# Editing an antibody against an EthD domain-containing protein

The target is an EthD domain-containing protein from Pseudomonadota.

Target sequence: MITMIVFVTRKTDLSYDEFSDYWLNRHAPLVKSVPEFMRHVRKYVQHHRAPGGEAVAPFGDSPDYDGVGEIWFDSREAMKAAFEEPRYLEVIRPDEKKFFDASRCLSFIGDEHIMTDTLIPTSS

Starting antibody Fv, numbered sequentially along each chain: VH: EVKLHQSGAELVNPGASVKISCKAPGYLFTDGPMEWVKQRPGHGLEWIGEIGPRNGYINYNEKFKDKATFTADTSSNTAYMQLSSLTSDDSAVYYCAKGLFNYWGQGTTVTVSS VL: DIELTQSPSSMYASLGERVTITCKASQDDGGPVNWFQQKPGKSPKTLIYHTSDLMDGVPSRFSGSGSGQDYSLIISSLEFEDMGIYYCLQEGLKSATFGGGTKLELK

Here is the predicted structure of the unmutated complex.
Amino acid sequence: MITMIVFVTRKTDLSYDEFSDYWLNRHAPLVKSVPEFMRHVRKYVQHHRAPGGEAVAPFGDSPDYDGVGEIWFDSREAMKAAFEEPRYLEVIRPDEKKFFDASRCLSFIGDEHIMTDTLIPTSS
Amino acid sequence: EVKLHQSGAELVNPGASVKISCKAPGYLFTDGPMEWVKQRPGHGLEWIGEIGPRNGYINYNEKFKDKATFTADTSSNTAYMQLSSLTSDDSAVYYCAKGLFNYWGQGTTVTVSS
Amino acid sequence: DIELTQSPSSMYASLGERVTITCKASQDDGGPVNWFQQKPGKSPKTLIYHTSDLMDGVPSRFSGSGSGQDYSLIISSLEFEDMGIYYCLQEGLKSATFGGGTKLELK
């Protein structure tokens, strides 16, 4: 099982809130409504900026991306098949162009190693 | 079978307010926006706006931004539309919809007495 | 915002006839366009989503097509139960627009 991790950047004419709202509320339901694509997908997660602002870290103190998408596939072959689906190209990809700046998006294909399999309890 | 359930018909006085509810199955309620639609007798469908229950974002049709107010309660999987300062032009059937308009409520008739 | 011009506004057709209803967008926003049927006193029912995808349980005599500014709903062989009002819809970035509707009546 592999994870496609996409660092997504919004189109320059959108505010962050416009981008985040569309991605979460319109784009994700559209993707899930395409069974020819979704049959290849094991899990789908979007990361939006957390409430309360962003912690400043020494790394990436001026990132050029607005969010992170994660999609799990059984294999690289399943991932390739998903993005080659005619219905992905006809339905989903045109919608991506409405809010993504594809030229500034980055991707990473991960081999996932789960270091814990449940939430670690906090001290009371 | 997907069902959206709306509150019952309302007979109200001019100048009053009314609040319409729409309940969806939990898996559907949190997945995408709740849409609101107006249909006057003998007229077509008119989009009022939408609310995204996960993050509370709202888009109003400009025509309705001073008429309609949306809220959502994720603990009850229920969205609400309040219509204010009612006039006879607000007499209509009001629908909620989910799944990018693929699932519709049964409609709520609002009648503003003259 | 996009305006959708739906044609015709009303029509009469015979059983077995091929019916075409059109929806023209004021600008090309890349679709998609959805189609709905509404019976008297009932909620709208989705027939077509993603411009051409048939909703589960909708008869195969219904089809949708189009791109750019021009979209169509086709009923290949009209049946008695197809009487009603048909609407198209297109979503914009922060909006949604319905066509004016087409009333379809049987001769």

All structures and binding effects described here are predicted by computer, and none is measured in a laboratory.

## 1. Light position 93

Light Leu93 rests against target Tyr22. What does tyrosine in place of Leu93 do?

Predicted affinity decreases, so the starting design remains the incumbent. The ring reaches target Leu14, Glu18 and Tyr22, and light Asp29 gains a salt bridge to target Lys98. However, light Glu91 and Lys94 lose their packing against target Arg26 and Glu18 respectively, suggesting that the ring disturbs its own loop.

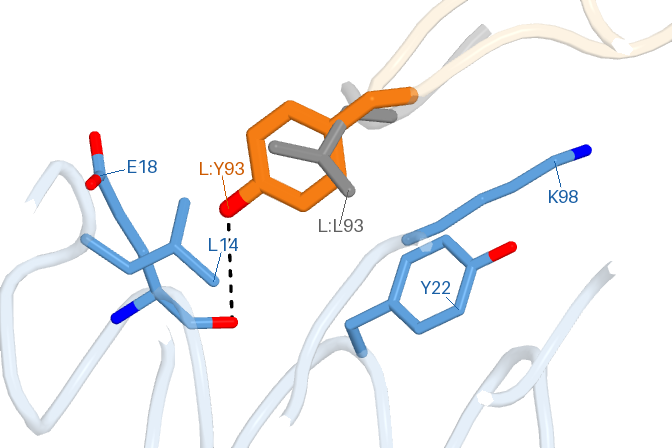
Tyrosine (orange) in place of light Leu93 (gray), with target Leu14, Glu18, Tyr22 and Lys98 in blue. Dashes in these pictures mark polar contacts in a single prediction; the text goes by what most predictions agree on, which may be fewer bonds.

## 2. Heavy position 32 and light position 52

Heavy Gly32 grazes target Asn25 and Pro29, while light Ser52 just reaches target Arg87. What follows from leucine in place of Gly32 and aspartate in place of Ser52?

The result is a predicted loss. Leucine meets target Pro29 and aspartate forms a salt bridge with target Arg87, so the contacts do not explain it.

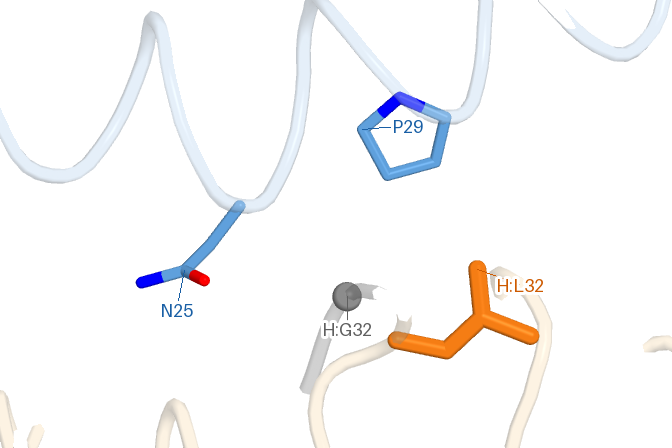
Leucine in place of heavy Gly32, beside target Asn25 and Pro29.

## 3. Heavy positions 54 and 100

Heavy Arg54 touches target Leu24 and sits near the like charge of target Lys32; heavy Leu100 covers target Pro29 and Leu30. How does aspartate in place of each fare?

Predicted affinity decreases sharply, and no reliable binding arrangement emerges. Putting a charge against the nonpolar Pro29 and Leu30 may be costly, but this design cannot separate the two edits.

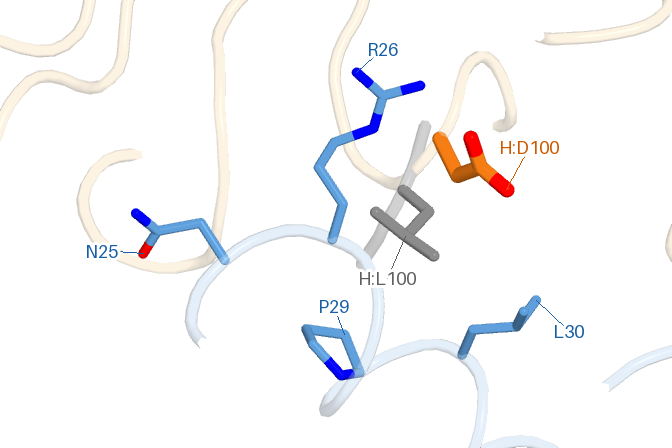
Aspartate in place of heavy Leu100, with target Asn25, Arg26, Pro29 and Leu30.

## 4. Heavy position 32

What about arginine in place of heavy Gly32, which lightly brushes target Asn25 and Pro29?

The predicted loss is large, and the antibody's placement becomes uncertain. Together with the leucine design, this suggests little room for a big side chain here.

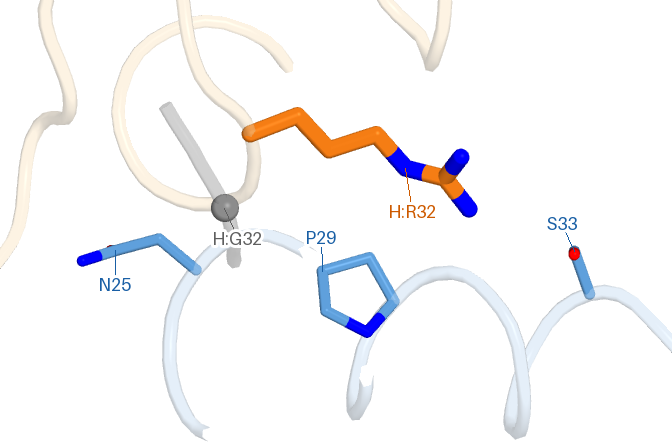
Arginine in place of heavy Gly32, with target Asn25, Pro29 and Ser33.

## 5. Heavy position 50

Heavy Glu50 forms a salt bridge with target Arg26. What happens with neutral glutamine in place of Glu50?

Predicted affinity is essentially unchanged, and the incumbent stays. Glutamine hydrogen-bonds to Arg26, while heavy Tyr57 gains contact with target Asp17 and light Leu93 with target Lys98. These may compensate for the missing charge pair.

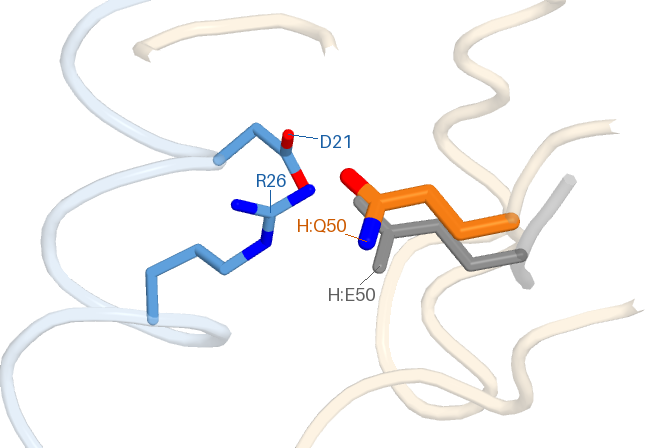
Glutamine in place of heavy Glu50, near target Asp21 and Arg26.

## 6. Heavy position 57 and light position 93

Heavy Tyr57 lies against target Asp21 and Asn25, and light Leu93 against target Tyr22. What comes of phenylalanine in place of Tyr57 with isoleucine in place of Leu93?

Predicted affinity increases, and this design becomes the incumbent. Phenylalanine lies against target Asp17 and Asp21, while isoleucine keeps target Tyr22 and adds Lys98. A closer nonpolar fit is plausible, though either edit or both could be responsible.

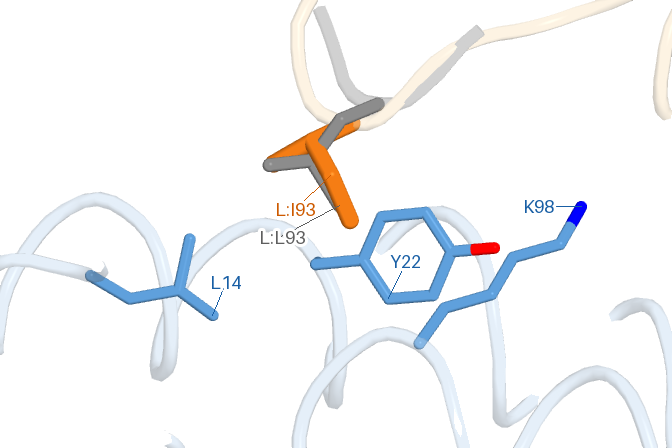
Isoleucine in place of light Leu93, with target Leu14, Tyr22 and Lys98.

## 7. Light position 91

Light Glu91 leans on target Arg26 and forms a salt bridge with it. How does tryptophan in place of Glu91 compare?

It brings a predicted gain and is carried forward. Tryptophan hydrogen-bonds to target Tyr22 and nestles against Tyr22, Arg26 and Leu30. Light His50 also gains contact with target Val34, and light Ile93 with target Leu14. The broad ring probably buries enough surface to outweigh the lost salt bridge.

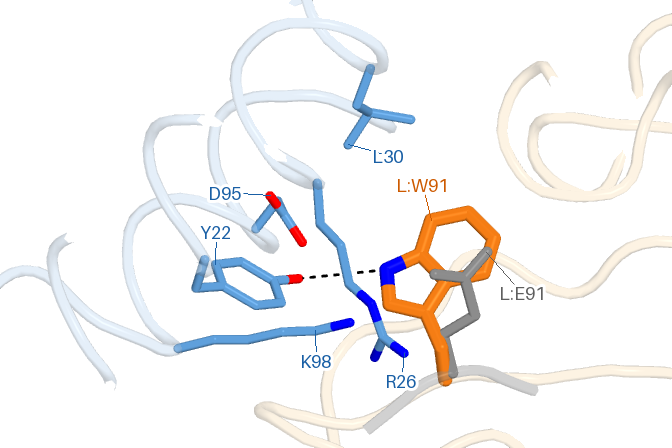
Tryptophan in place of light Glu91, among target Tyr22, Arg26, Leu30, Asp95 and Lys98.

## 8. Heavy positions 31 and 35

Heavy Asp31 touches target Pro29 and pairs with the charge of target Lys32, while heavy Glu35 skims target Arg26. What do tyrosine in place of Asp31 and arginine in place of Glu35 produce?

A large predicted loss follows, without a dependable model of the complex. Removing the Lys32 salt bridge or placing a positive charge near Arg26 could each contribute.

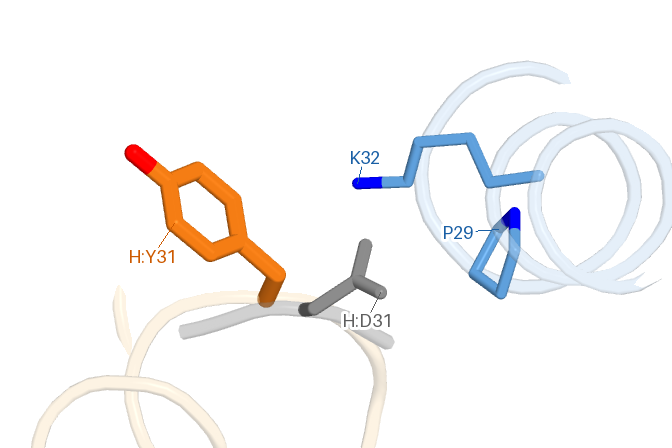
Tyrosine in place of heavy Asp31, overlaid on the incumbent's pose beside target Pro29 and Lys32.

## 9. Light position 32

Light Pro32 makes only glancing contact with target Leu30 and Lys98. What is the effect of tryptophan in place of Pro32?

Predicted affinity decreases greatly. The ring meets target Leu30, and light Lys94 gains packing against target Glu18. Yet light Gly31 loses its backbone hydrogen bond to target Lys98, heavy Leu100 its contact with target Arg26, and light His50 its contact with target Val34. Added bulk, or the loss of proline's rigidity, may shift the interface.

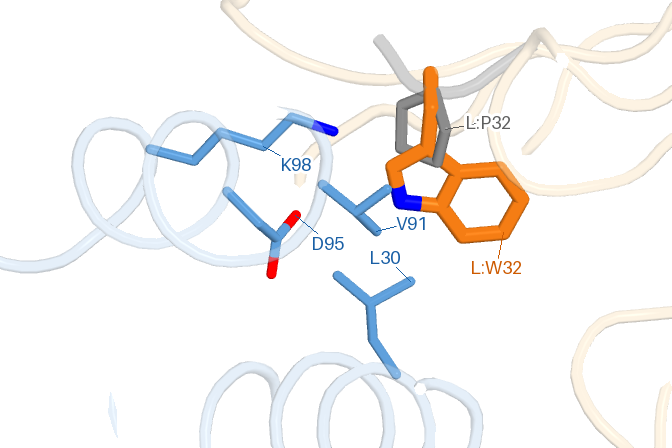
Tryptophan in place of light Pro32, with target Leu30, Val91, Asp95 and Lys98.

## 10. Heavy position 52

Heavy Gly52 scarcely reaches target Asn25. What does serine in place of Gly52 change?

Predicted affinity increases, and serine joins the incumbent. It sits against Asn25 and hydrogen-bonds to it, although heavy Pro33 loses contact with that residue and heavy Asn55 with target Leu24. A small hydroxyl side chain seems well matched to the asparagine's amide.

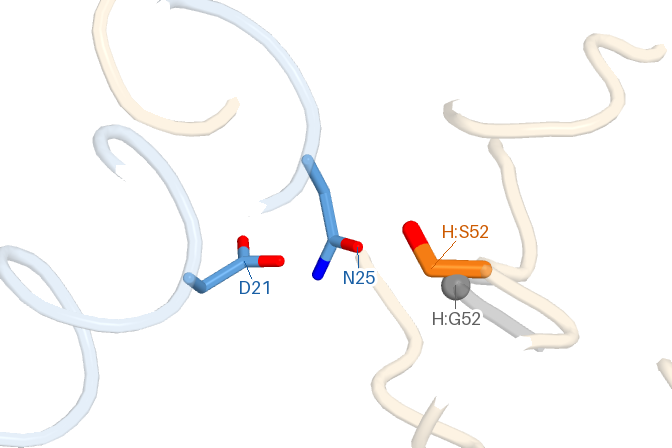
Serine in place of heavy Gly52, near target Asp21 and Asn25.

## 11. Heavy position 31 and light position 31

Heavy Asp31 contacts target Pro29 and forms a salt bridge with target Lys32; light Gly31 makes a backbone hydrogen bond to target Lys98. What about alanine in place of Asp31 with aspartate in place of Gly31?

The pair gives a large predicted loss. Alanine hardly reaches either former partner, though heavy Pro33 regains target Asn25. The new aspartate trades the backbone bond for packing and a salt bridge with Lys98, but sits near target Asp95. That repulsion, the missing Lys32 bridge, or both may be responsible.

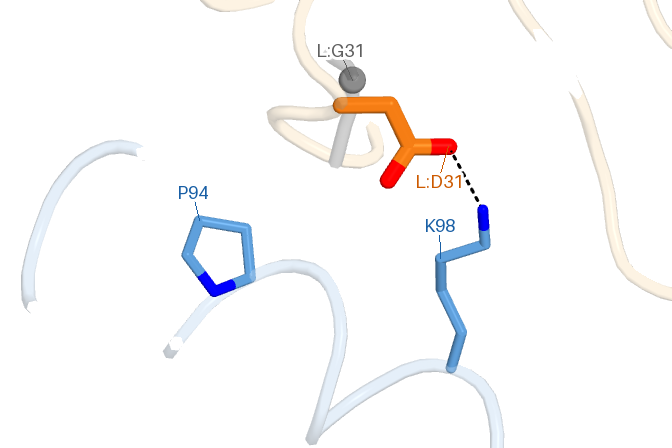
Aspartate in place of light Gly31, beside target Pro94 and Lys98.

## 12. Heavy position 100

Heavy Leu100 covers target Pro29 and Leu30. How does isoleucine in place of Leu100 fare?

Predicted affinity decreases. Isoleucine touches the same residues, so the contacts offer no explanation; branching closer to the backbone may fit less comfortably.

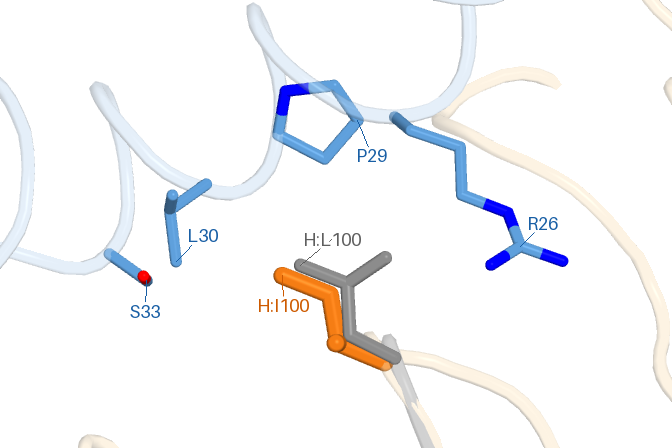
Isoleucine in place of heavy Leu100, with target Arg26, Pro29, Leu30 and Ser33.

## 13. Light position 52

In the incumbent, light Ser52 hydrogen-bonds to target Arg87. What happens with valine in place of Ser52?

Predicted affinity holds about level, and serine stays. Valine only brushes Arg87, and backbone hydrogen bonds disappear between light His50 and target Arg87 and between light Trp91 and target Lys98. These bonds apparently contribute little overall.

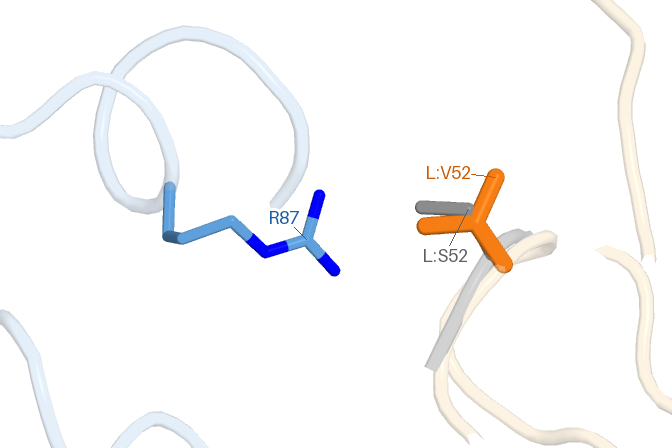
Valine in place of light Ser52, next to target Arg87.

## 14. Heavy position 100

What does phenylalanine do in place of heavy Leu100, which still rests on target Pro29 and Leu30?

It yields a predicted loss. The ring keeps both contacts and adds target Arg26, but light His50 loses target Val34. Considering isoleucine too, the site seems to select for leucine's shape beyond simple hydrophobicity.

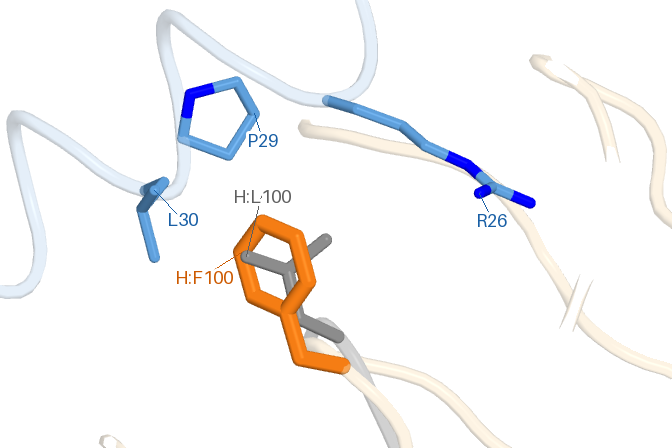
Phenylalanine in place of heavy Leu100, with target Arg26, Pro29 and Leu30.

## 15. Heavy position 52

Heavy Ser52 touches and hydrogen-bonds to target Asn25. What follows from tyrosine in place of Ser52?

Predicted affinity decreases steeply. Tyrosine touches Asn25 without the hydrogen bond. Heavy Glu35 gains a salt bridge to target Arg26, but light Gly92 and Ser95 lose their backbone hydrogen bonds to it. The ring probably crowds a site that fits serine, disturbing the network around Arg26.

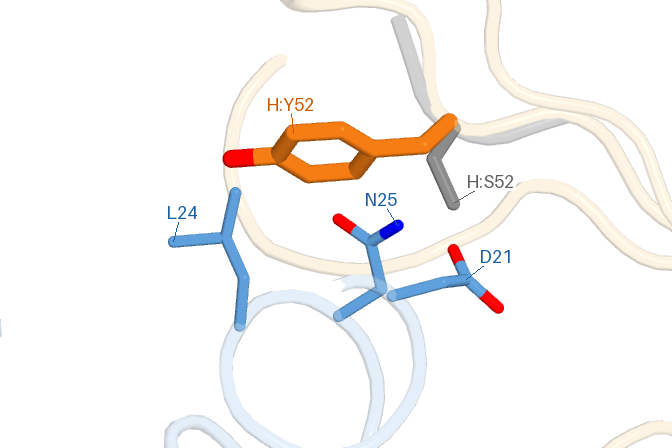
Tyrosine in place of heavy Ser52, near target Asp21, Leu24 and Asn25.

## What the predictions favor

The best is design 10, with a large predicted gain over the start. It carries serine in place of heavy Gly52, phenylalanine in place of heavy Tyr57, tryptophan in place of light Glu91 and isoleucine in place of light Leu93.

Final sequence: VH: EVKLHQSGAELVNPGASVKISCKAPGYLFTDGPMEWVKQRPGHGLEWIGEISPRNGFINYNEKFKDKATFTADTSSNTAYMQLSSLTSDDSAVYYCAKGLFNYWGQGTTVTVSS VL: DIELTQSPSSMYASLGERVTITCKASQDDGGPVNWFQQKPGKSPKTLIYHTSDLMDGVPSRFSGSGSGQDYSLIISSLEFEDMGIYYCLQWGIKSATFGGGTKLELK

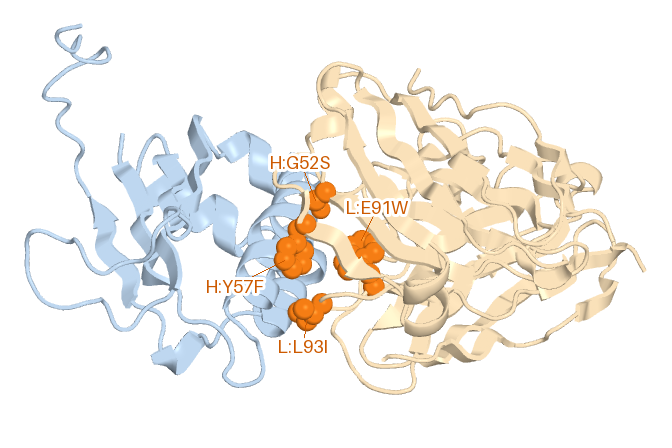
The final complex, with the target pale blue, the antibody pale orange and the edited side chains as orange spheres.

The predictions favor a broad aromatic at light 91 against target Tyr22, Arg26 and Leu30, leucine at heavy 100 over target Pro29 and Leu30, and a small hydrogen-bonding side chain at heavy 52 facing target Asn25. Nonpolar heavy Phe57 and light Ile93 are supported as a pair.

They also favor preserving the backbone hydrogen bonds from light Gly92 and Ser95 to target Arg26 and from light Gly31 to target Lys98. Heavy Asp31 opposite target Lys32 looks worth keeping, though it is never edited alone. Heavy 50 tolerates glutamine, and light 52 valine.

They disfavor bulky side chains at heavy 32, heavy 52 and light 32, and tyrosine at light 93. Paired edits also caution against negative charge at heavy 100 or light 31, and positive charge at heavy 35.